The target was an SGNH/GDSL hydrolase family protein from Micrococcaceae, or possibly one domain of it. Its site comprised a β-strand and the surrounding helices and loops. No binder described here was made or assayed, and all structures and binding effects are predictions.

Target sequence: MLEGDIEATAFPRLRQELPTHDVLILDIVDERLGVYELAPGKYLTRSMELISSKLIGKQPVTPRLIEFGSDEHYGLWTRSVDMLVDVVKHGGIPVFALLPPWSEKSIQGEDLTWHSVSVDLMNNKYARYNEYLVQSEFTVVTVPDEEALGDAEHKWGLAPFHYTESVYESLRDQILVGVSS

Starting 73-residue minibinder: SASSFVFLSIAVVLLDRRNRRPFFVREGGSTISISAEDLLARLDEDEDEDEDEDEDIADFSLLAEVARALLRR

In silico complex, binder last:
């Protein structure tokens, strides 16, 4: 049942859509919130969509949270990356991974944290995830630490991963160069 | 038990320059869980507290901004 549901959702959909698209882009910002284990072997990303629904807090049994940065999360995540690699290796389109570091400061000069967690700690947690993607078949797109700045005027608010427009333009330009090669 | 895997943790966008519409995909939404329809149908849930509330934070935030920048031409 679960295996059939898995094949009927994201990866089968990606296989279906790949031939009609020019480029695939991924990032790992959403991984920051971890993964719920709903039942043995059944996982659900703790997305902002899920959090905003408040459905998990109202369940009779609180599912186990597998935290971002833990060995268990990393192990599950690398399996997900391996599955994605299998899907895209026959697709014939370029694949980019956006790995800009989280911003320690806003362009306005504010020091940034995320839910009382330092940006340095979060970037340290991302390090092995980034390294795994660098060693994969994906083309990595990033900016230097000093160029990664948050923006207090960002339409979604201030956060270490809500960057200035120039960061987004730099990432875009790197992708445009990559697809021309 | 332990043979099942996370296959839903990675946020992806597919771009089609001719259509100009991004196609966002992430596995891990409630639609593939055992109770996807039940989760989507909940209307009487209380809002007790929001754990990560910046009101305007959206999933796919980095992908959406880069996709917008790519498609702005």
């Amino acid at each position: 049942m679960l295996e059939g549901d898995i094949e009927a959702t994201a990866f089968p959909r990606l296989r279906q859509e790949l031939p009609t698209h020019d480029v695939l882009i991924l990032d790992i910002v959403d991984e920051r919130l971890g993964v719920y284990e709903l039942a043995p072997g059944k996982y659900l990303t703790r997305s902002m969509e899920l959090i905003s629904s408040k459905l998990i807090g109202k369940q009779p049994v609180t599912p186990r949270l597998i935290e971002f940065g833990s060995d268990e999360h990393y192990g599950l995540w690398t399996r997900s990356v391996d599955m994605l690699v299998d899907v895209v290796k026959h697709g014939g389109i370029p694949v980019f991974a956006l790995l800009p570091p989280w911003s320690e400061k806003s362009i306005q000069g504010e020091d940034l944290t995320w839910h009382s967690v330092s940006v340095d700690l979060m970037n340290n947690k991302y390090a092995r995830y980034n390294e795994y993607l660098v060693q994969s078949e994906f083309t990595v797109v990033t900016v230097p630490d000093e160029e990664a700045l948050g923006d207090a005027e960002h339409k979604w608010g201030l956060a270490p991963f809500h960057y200035t427009e120039s960061v987004y333009e730099s990432l875009r330009d790197q992708i445009l160069v990559g697809v021309s090669s | 038990s332990a043979s099942s895997f996370v296959f839903l943790s990675i946020a992806v966008v597919l771009l089609d320059r001719r259509n100009r519409r991004p196609f966002f995909v992430r596995e891990g939404g409630s639609t593939i869980s055992i109770s996807a329809e039940d989760l989507l149908a909940r209307l009487d849930e209380d809002e007790d507290e929001d754990e990560d509330e910046d009101e305007d934070i959206a999933d796919f935030s980095l992908l959406a901004e880069v996709a917008r920048a790519l498609l702005r031409r």

In the starting model, binder residues 11 to 15 paired with the target strand from Asp22 to Asp27, while the binder's second helix lay against target residues including Tyr168 and Arg172. Each trial made substitutions in the incumbent, the best binder so far.

The first trial, L15Q+I32T+E65L, was predicted to be very harmful and gave no reliable binding pose. Binder Leu15 had paired with the target strand and covered Val23 and Ile25. Glu65 had hydrogen-bonded to target His154, while Ile32 had no consistent contact. Lost nonpolar cover or a lost hydrogen bond could have been responsible.

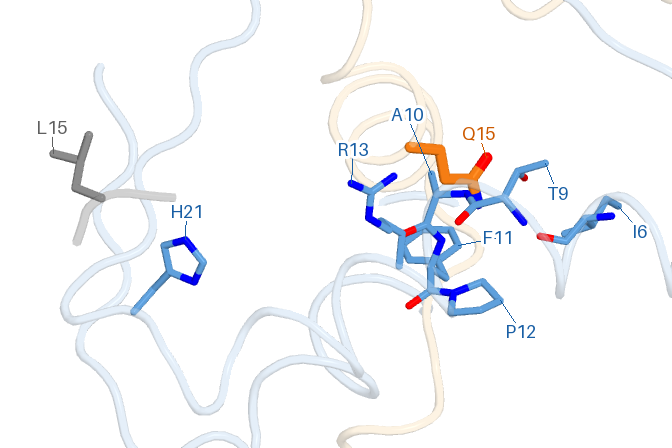
L15Q overlaid on the earlier pose near target Phe11, Arg13 and His21, with the old side chain gray, the new one orange and target residues blue. In every panel, a dashed line is a polar contact in that particular model; a bond that most other predictions lack is treated as absent in the text.

L70Q alone was expected to hurt severely, leaving the binder without a credible placement. Binder Leu70 had nestled against target Arg172, Ile175 and Leu176. A polar amide probably could not replace leucine on this largely hydrocarbon surface.

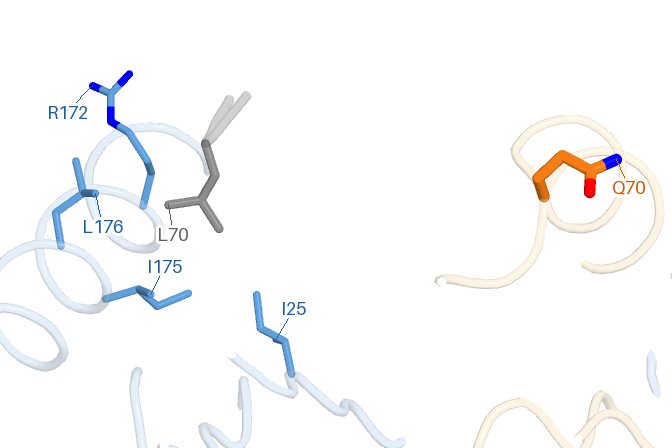
L70Q overlaid on the earlier pose beside target Ile25, Arg172, Ile175 and Leu176.

For L39P+R42F+E49D+A64E, the prediction was great harm, with no dependable pose. Binder Ala64 had only grazed target Trp156, and the other residues had no steady contact, so the interface offered little explanation. Proline may have disrupted the binder's first helix.

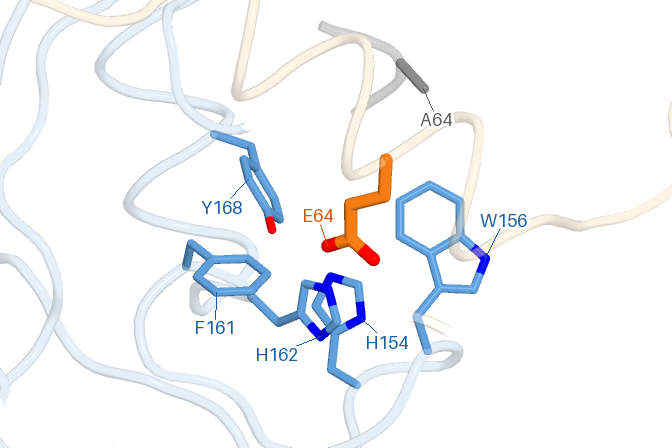
A64E overlaid on the earlier pose near target His154, Trp156 and Phe161.

R42W+S61M+L62K was predicted to be highly harmful, and its binding mode was unresolved. Binder Arg42 had no regular partner and Ser61 had touched target Trp156. Leu62, however, had sat among target Val29, Leu98, Pro100, Tyr163 and Tyr168. Burying a charge there was the likeliest cost, though it was not tested separately.

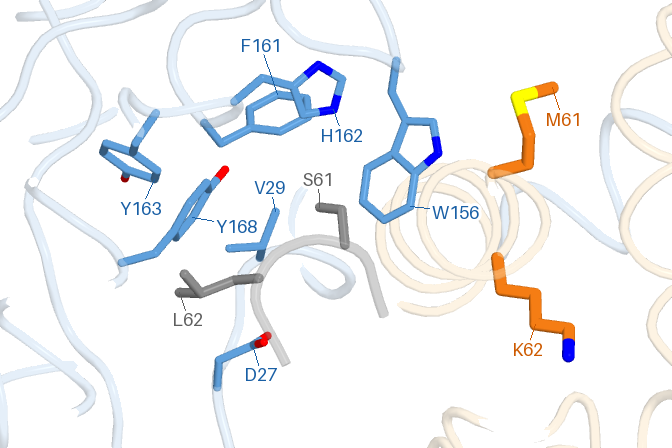
L62K and S61M overlaid on the earlier pose among target Val29, Trp156, Tyr163 and Tyr168.

F7P+S30R+I57L+D59S was expected to help and became the incumbent. Binder Asp59 had lain near target Asp30 and Glu49, so serine plausibly relieved repulsion, although hydrogen bonds to the target backbone were lost. The pose shifted: binder residue 57 moved from target Met48 to Trp156, and binder Arg42 and Asp54 engaged target Lys155. Pro7 and Arg30 made little contact. No single substitution could be credited.

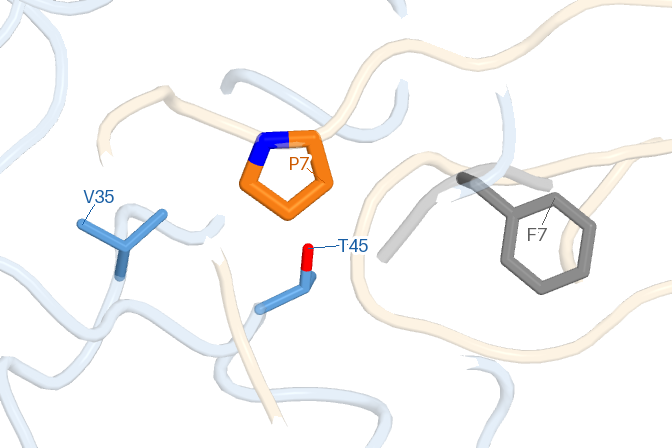
F7P in superposed binders, near target Val35 and Thr45.

With A2F+L62R+R68K, binding was expected to suffer badly, and no trustworthy pose emerged. Binder Ala2 had no stable contact, and Arg68 had formed a salt bridge with target Glu165 that lysine could in principle retain. Suspicion again fell on a charge in the nonpolar pocket around binder Leu62.

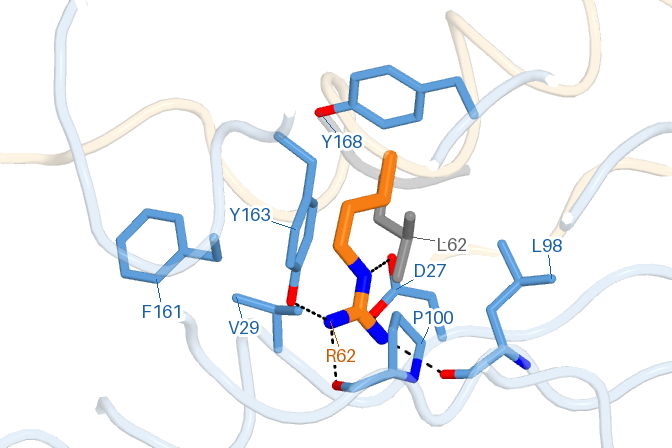
L62R among target Val29, Leu98, Pro100, Tyr163 and Tyr168.

D16S was predicted to be helpful and was carried forward. Binder Asp16, just past the paired strand, had lain close to target Asp22, whereas serine rested against target His21. This single substitution suggested that removing a negative charge beside a target carboxylate was worthwhile.

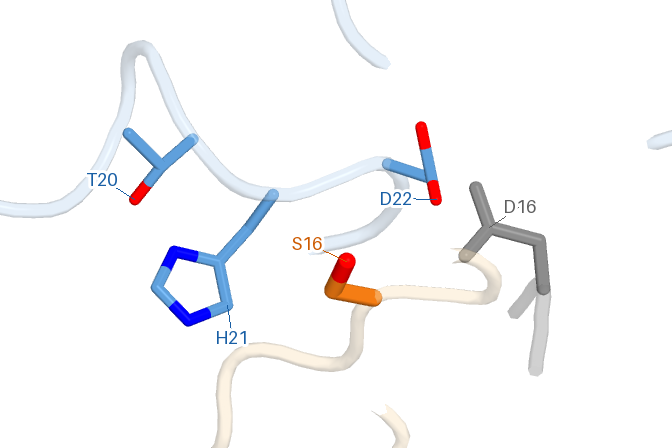
D16S in superposed binders, beside target Thr20, His21 and Asp22.

L8V+I10V+L70K was expected to hurt greatly and yielded no convincing complex. Binder Leu8 had touched target Phe11 and Ser80, and Ile10 had touched target Leu26 and Leu84. Valine shortened both side chains, but the earlier L70Q result made the lysine facing target Arg172 and Ile175 a stronger suspect.

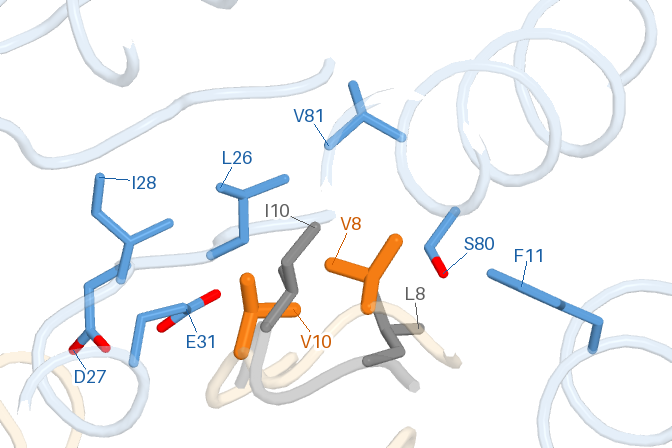
I10V and L8V near target Phe11, Leu26, Ser80 and Val81.

The combination V6F+A11L+E65S was predicted to be very harmful, with no reliable pose. Binder Val6 had contacted target Ser80 and Met83, Ala11 had paired with target Asp27, and Glu65 had lain against target Tyr168. With a loop, a strand and a helix altered together, the cause could not be located.

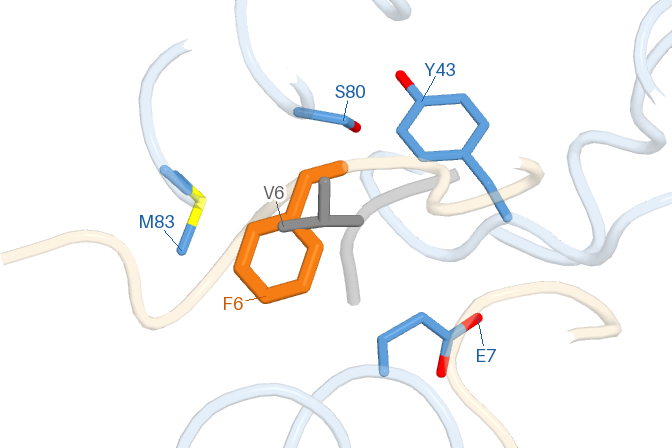
V6F near target Tyr43, Ser80 and Met83.

R26E+E27V+D54L+S59W was expected to hurt considerably. Binder Arg26 had formed salt bridges with target Asp30 and Glu49, while glutamate set like charge beside Asp30. Leu54 gave up the salt bridge to target Lys155, and Trp59 lost the hydrogen bond to target Glu49. Val27 met target Ala10 and Phe11, but this apparently could not offset the lost polar interactions.

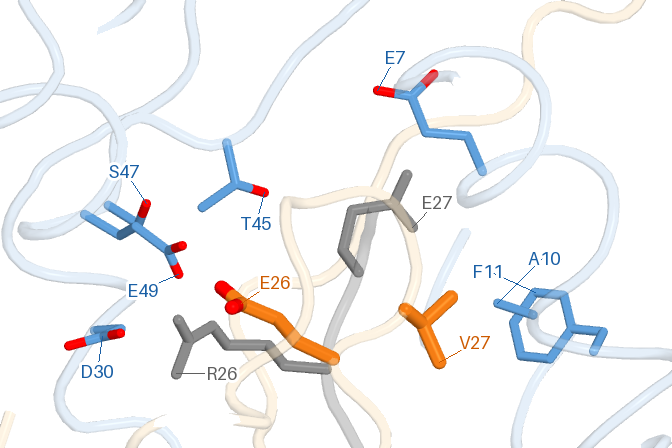
E27V and R26E near target Ala10, Phe11, Asp30 and Glu49.

On its own, A11L was predicted to do great harm. Binder Ala11 had shared a backbone hydrogen bond with target Asp27, but leucine bonded to target Ile25 instead, and the pose shifted. The larger side chain probably did not fit the original strand register, which could also account for the result of V6F+A11L+E65S.

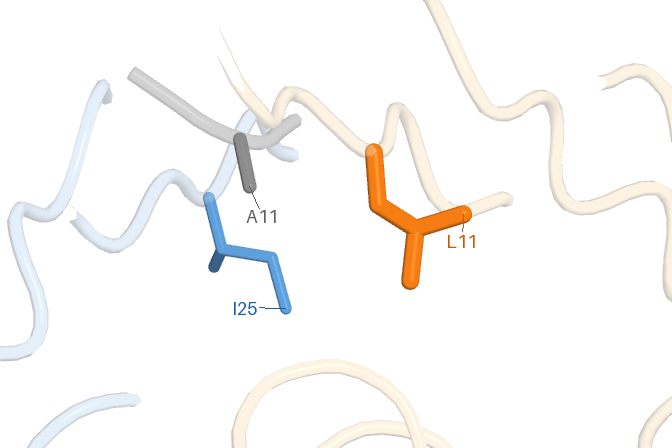
A11L in superposed binders, beside target Ile25.

V6F by itself was predicted to be harmless but brought no gain, so the incumbent stayed. Binder Val6 had touched target Ser80 and Met83, while phenylalanine found no steady partner. Those loop contacts appeared dispensable.

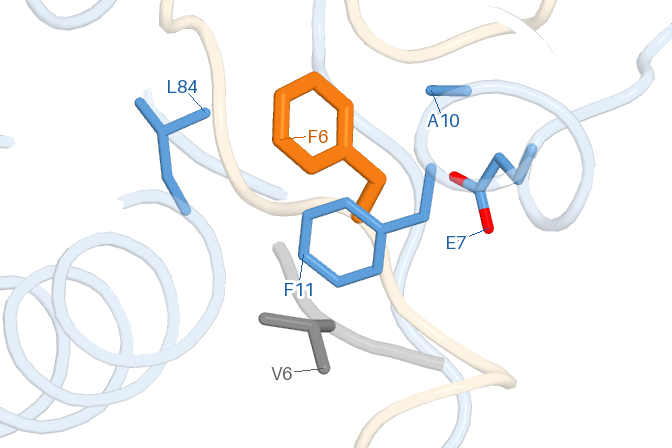
V6F in superposed binders, near target Glu7, Ala10, Phe11 and Leu84.

P7A+E45L+L63F+L70V was expected to hurt badly, and the binder could not be placed with confidence. Binder Pro7 had come to rest against target Val35 and Tyr43, and Glu45 had merely brushed target Lys155. Leu63 had covered target Ile25 to Asp27, and Leu70 had covered Ile175 and Leu176. Both leucine replacements were nonpolar, hinting that size and shape also mattered.

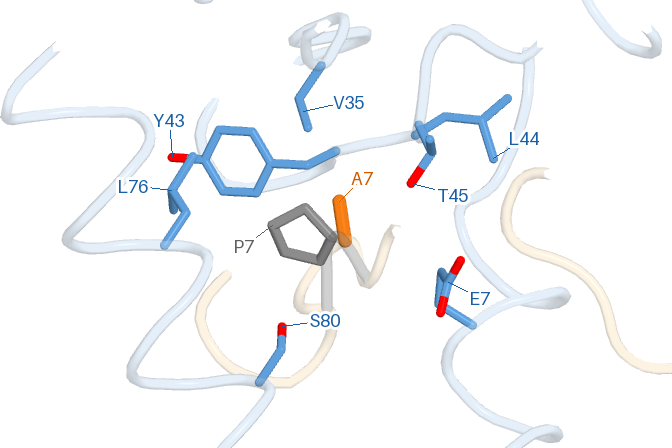
P7A near target Val35, Tyr43, Thr45 and Ser80.

P7L+F23L+A69L was predicted to be helpful and replaced the incumbent. Binder Ala69 had reached only target Arg172, whereas leucine also met Tyr168 and Glu169. Leu23 kept phenylalanine's contacts with target Arg13 and Glu17, and Leu7 touched the target more lightly than proline had. Broader packing at position 69 was the most plausible benefit, though it was not isolated.

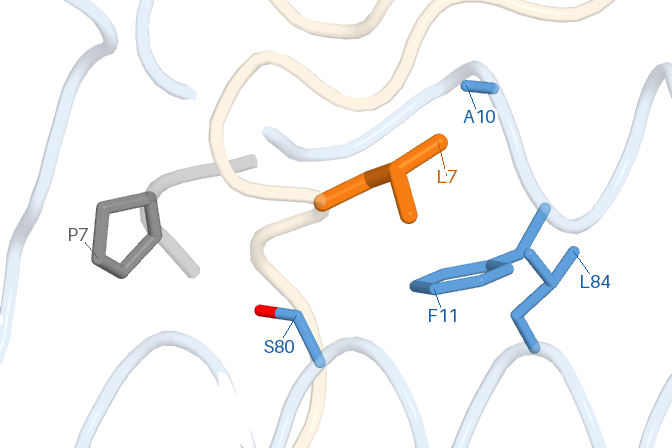
P7L in superposed binders, near target Ala10, Phe11, Ser80 and Leu84.

I10V was expected to make no real difference and was not adopted. Binder Ile10 had touched target Leu26, Val81 and Leu84 and hydrogen-bonded through its backbone to Glu31. Valine kept only Leu26 but added Ile28. This tolerance suggested that I10V had not been the main fault in L8V+I10V+L70K.

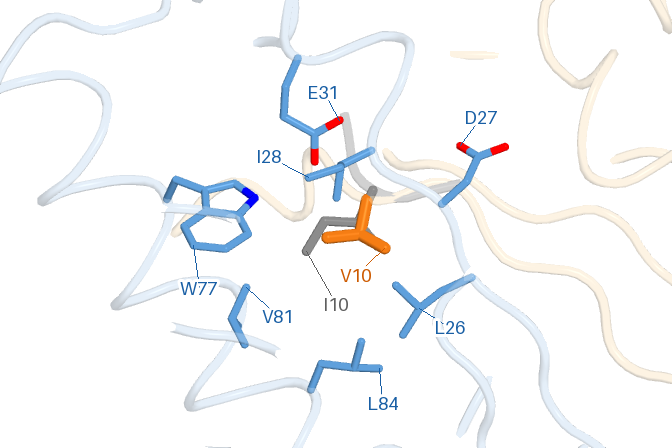
I10V among target Leu26, Ile28, Val81 and Leu84.

For V6F+V12N+R17Y+L63I, the predicted harm was large. Binder Phe6 reached target Tyr43 and Leu76, Tyr17 kept its backbone bond to target Asp22, and Ile63 retained leucine's partners. Asn12 still met target Leu24, but now with a polar side chain, and binder Val13 lost contact with target Ile25. Poorer strand packing was a possible cause, although the contacts did not settle it.

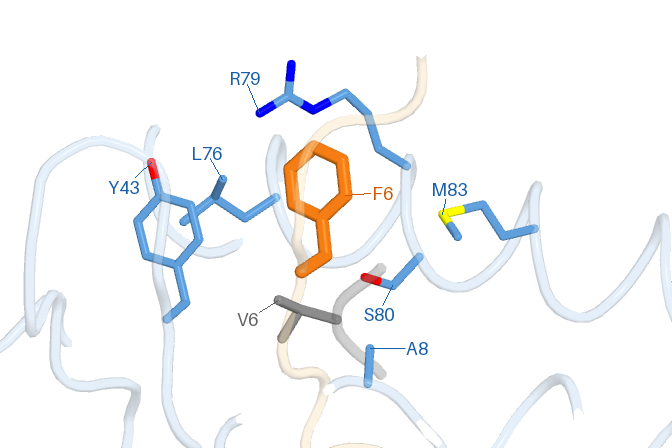
V6F near target Tyr43, Leu76, Ser80 and Met83.

The best design overall carried F7L+D16S+F23L+S30R+I57L+D59S+A69L. It was predicted to bind far better than the starting design, with a confidently modelled interface.

Final sequence: SASSFVLLSIAVVLLSRRNRRPLFVREGGRTISISAEDLLARLDEDEDEDEDEDEDLASFSLLAEVARLLLRR

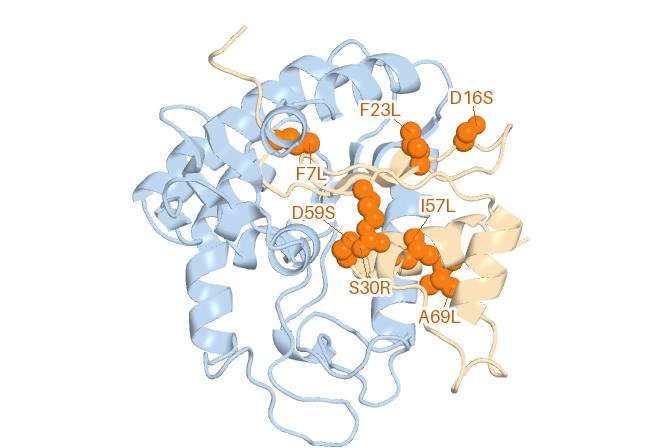
The final complex, with the target pale blue, the binder pale orange and side chains that differ from the start as orange spheres.

The predictions favored a binder that paired residues 11 to 15 with the target strand from Asp22 to Asp27, keeping a small alanine at 11 and nonpolar side chains along the rest. In the second helix, they favored leucine at 62 in the pocket by target Leu98 and Tyr168, at 63 over the target strand, and at 70 against target Ile175 and Leu176. Leucine at 69 extended this surface. The evidence was direct for positions 11 and 70, and came from combined substitutions for the others.

Around this core, the models favored charges suited to the target's acidic residues: binder Arg26 facing target Asp30 and Glu49, binder Arg68 facing target Glu165, and neutral serine at 16 and probably 59. Binder positions 6 and 10 tolerated the nonpolar replacements tried singly. The features to avoid were bulk at position 11, polar or charged groups on the helix's nonpolar face, and acidic side chains beside target Asp22, Asp30 or Glu49.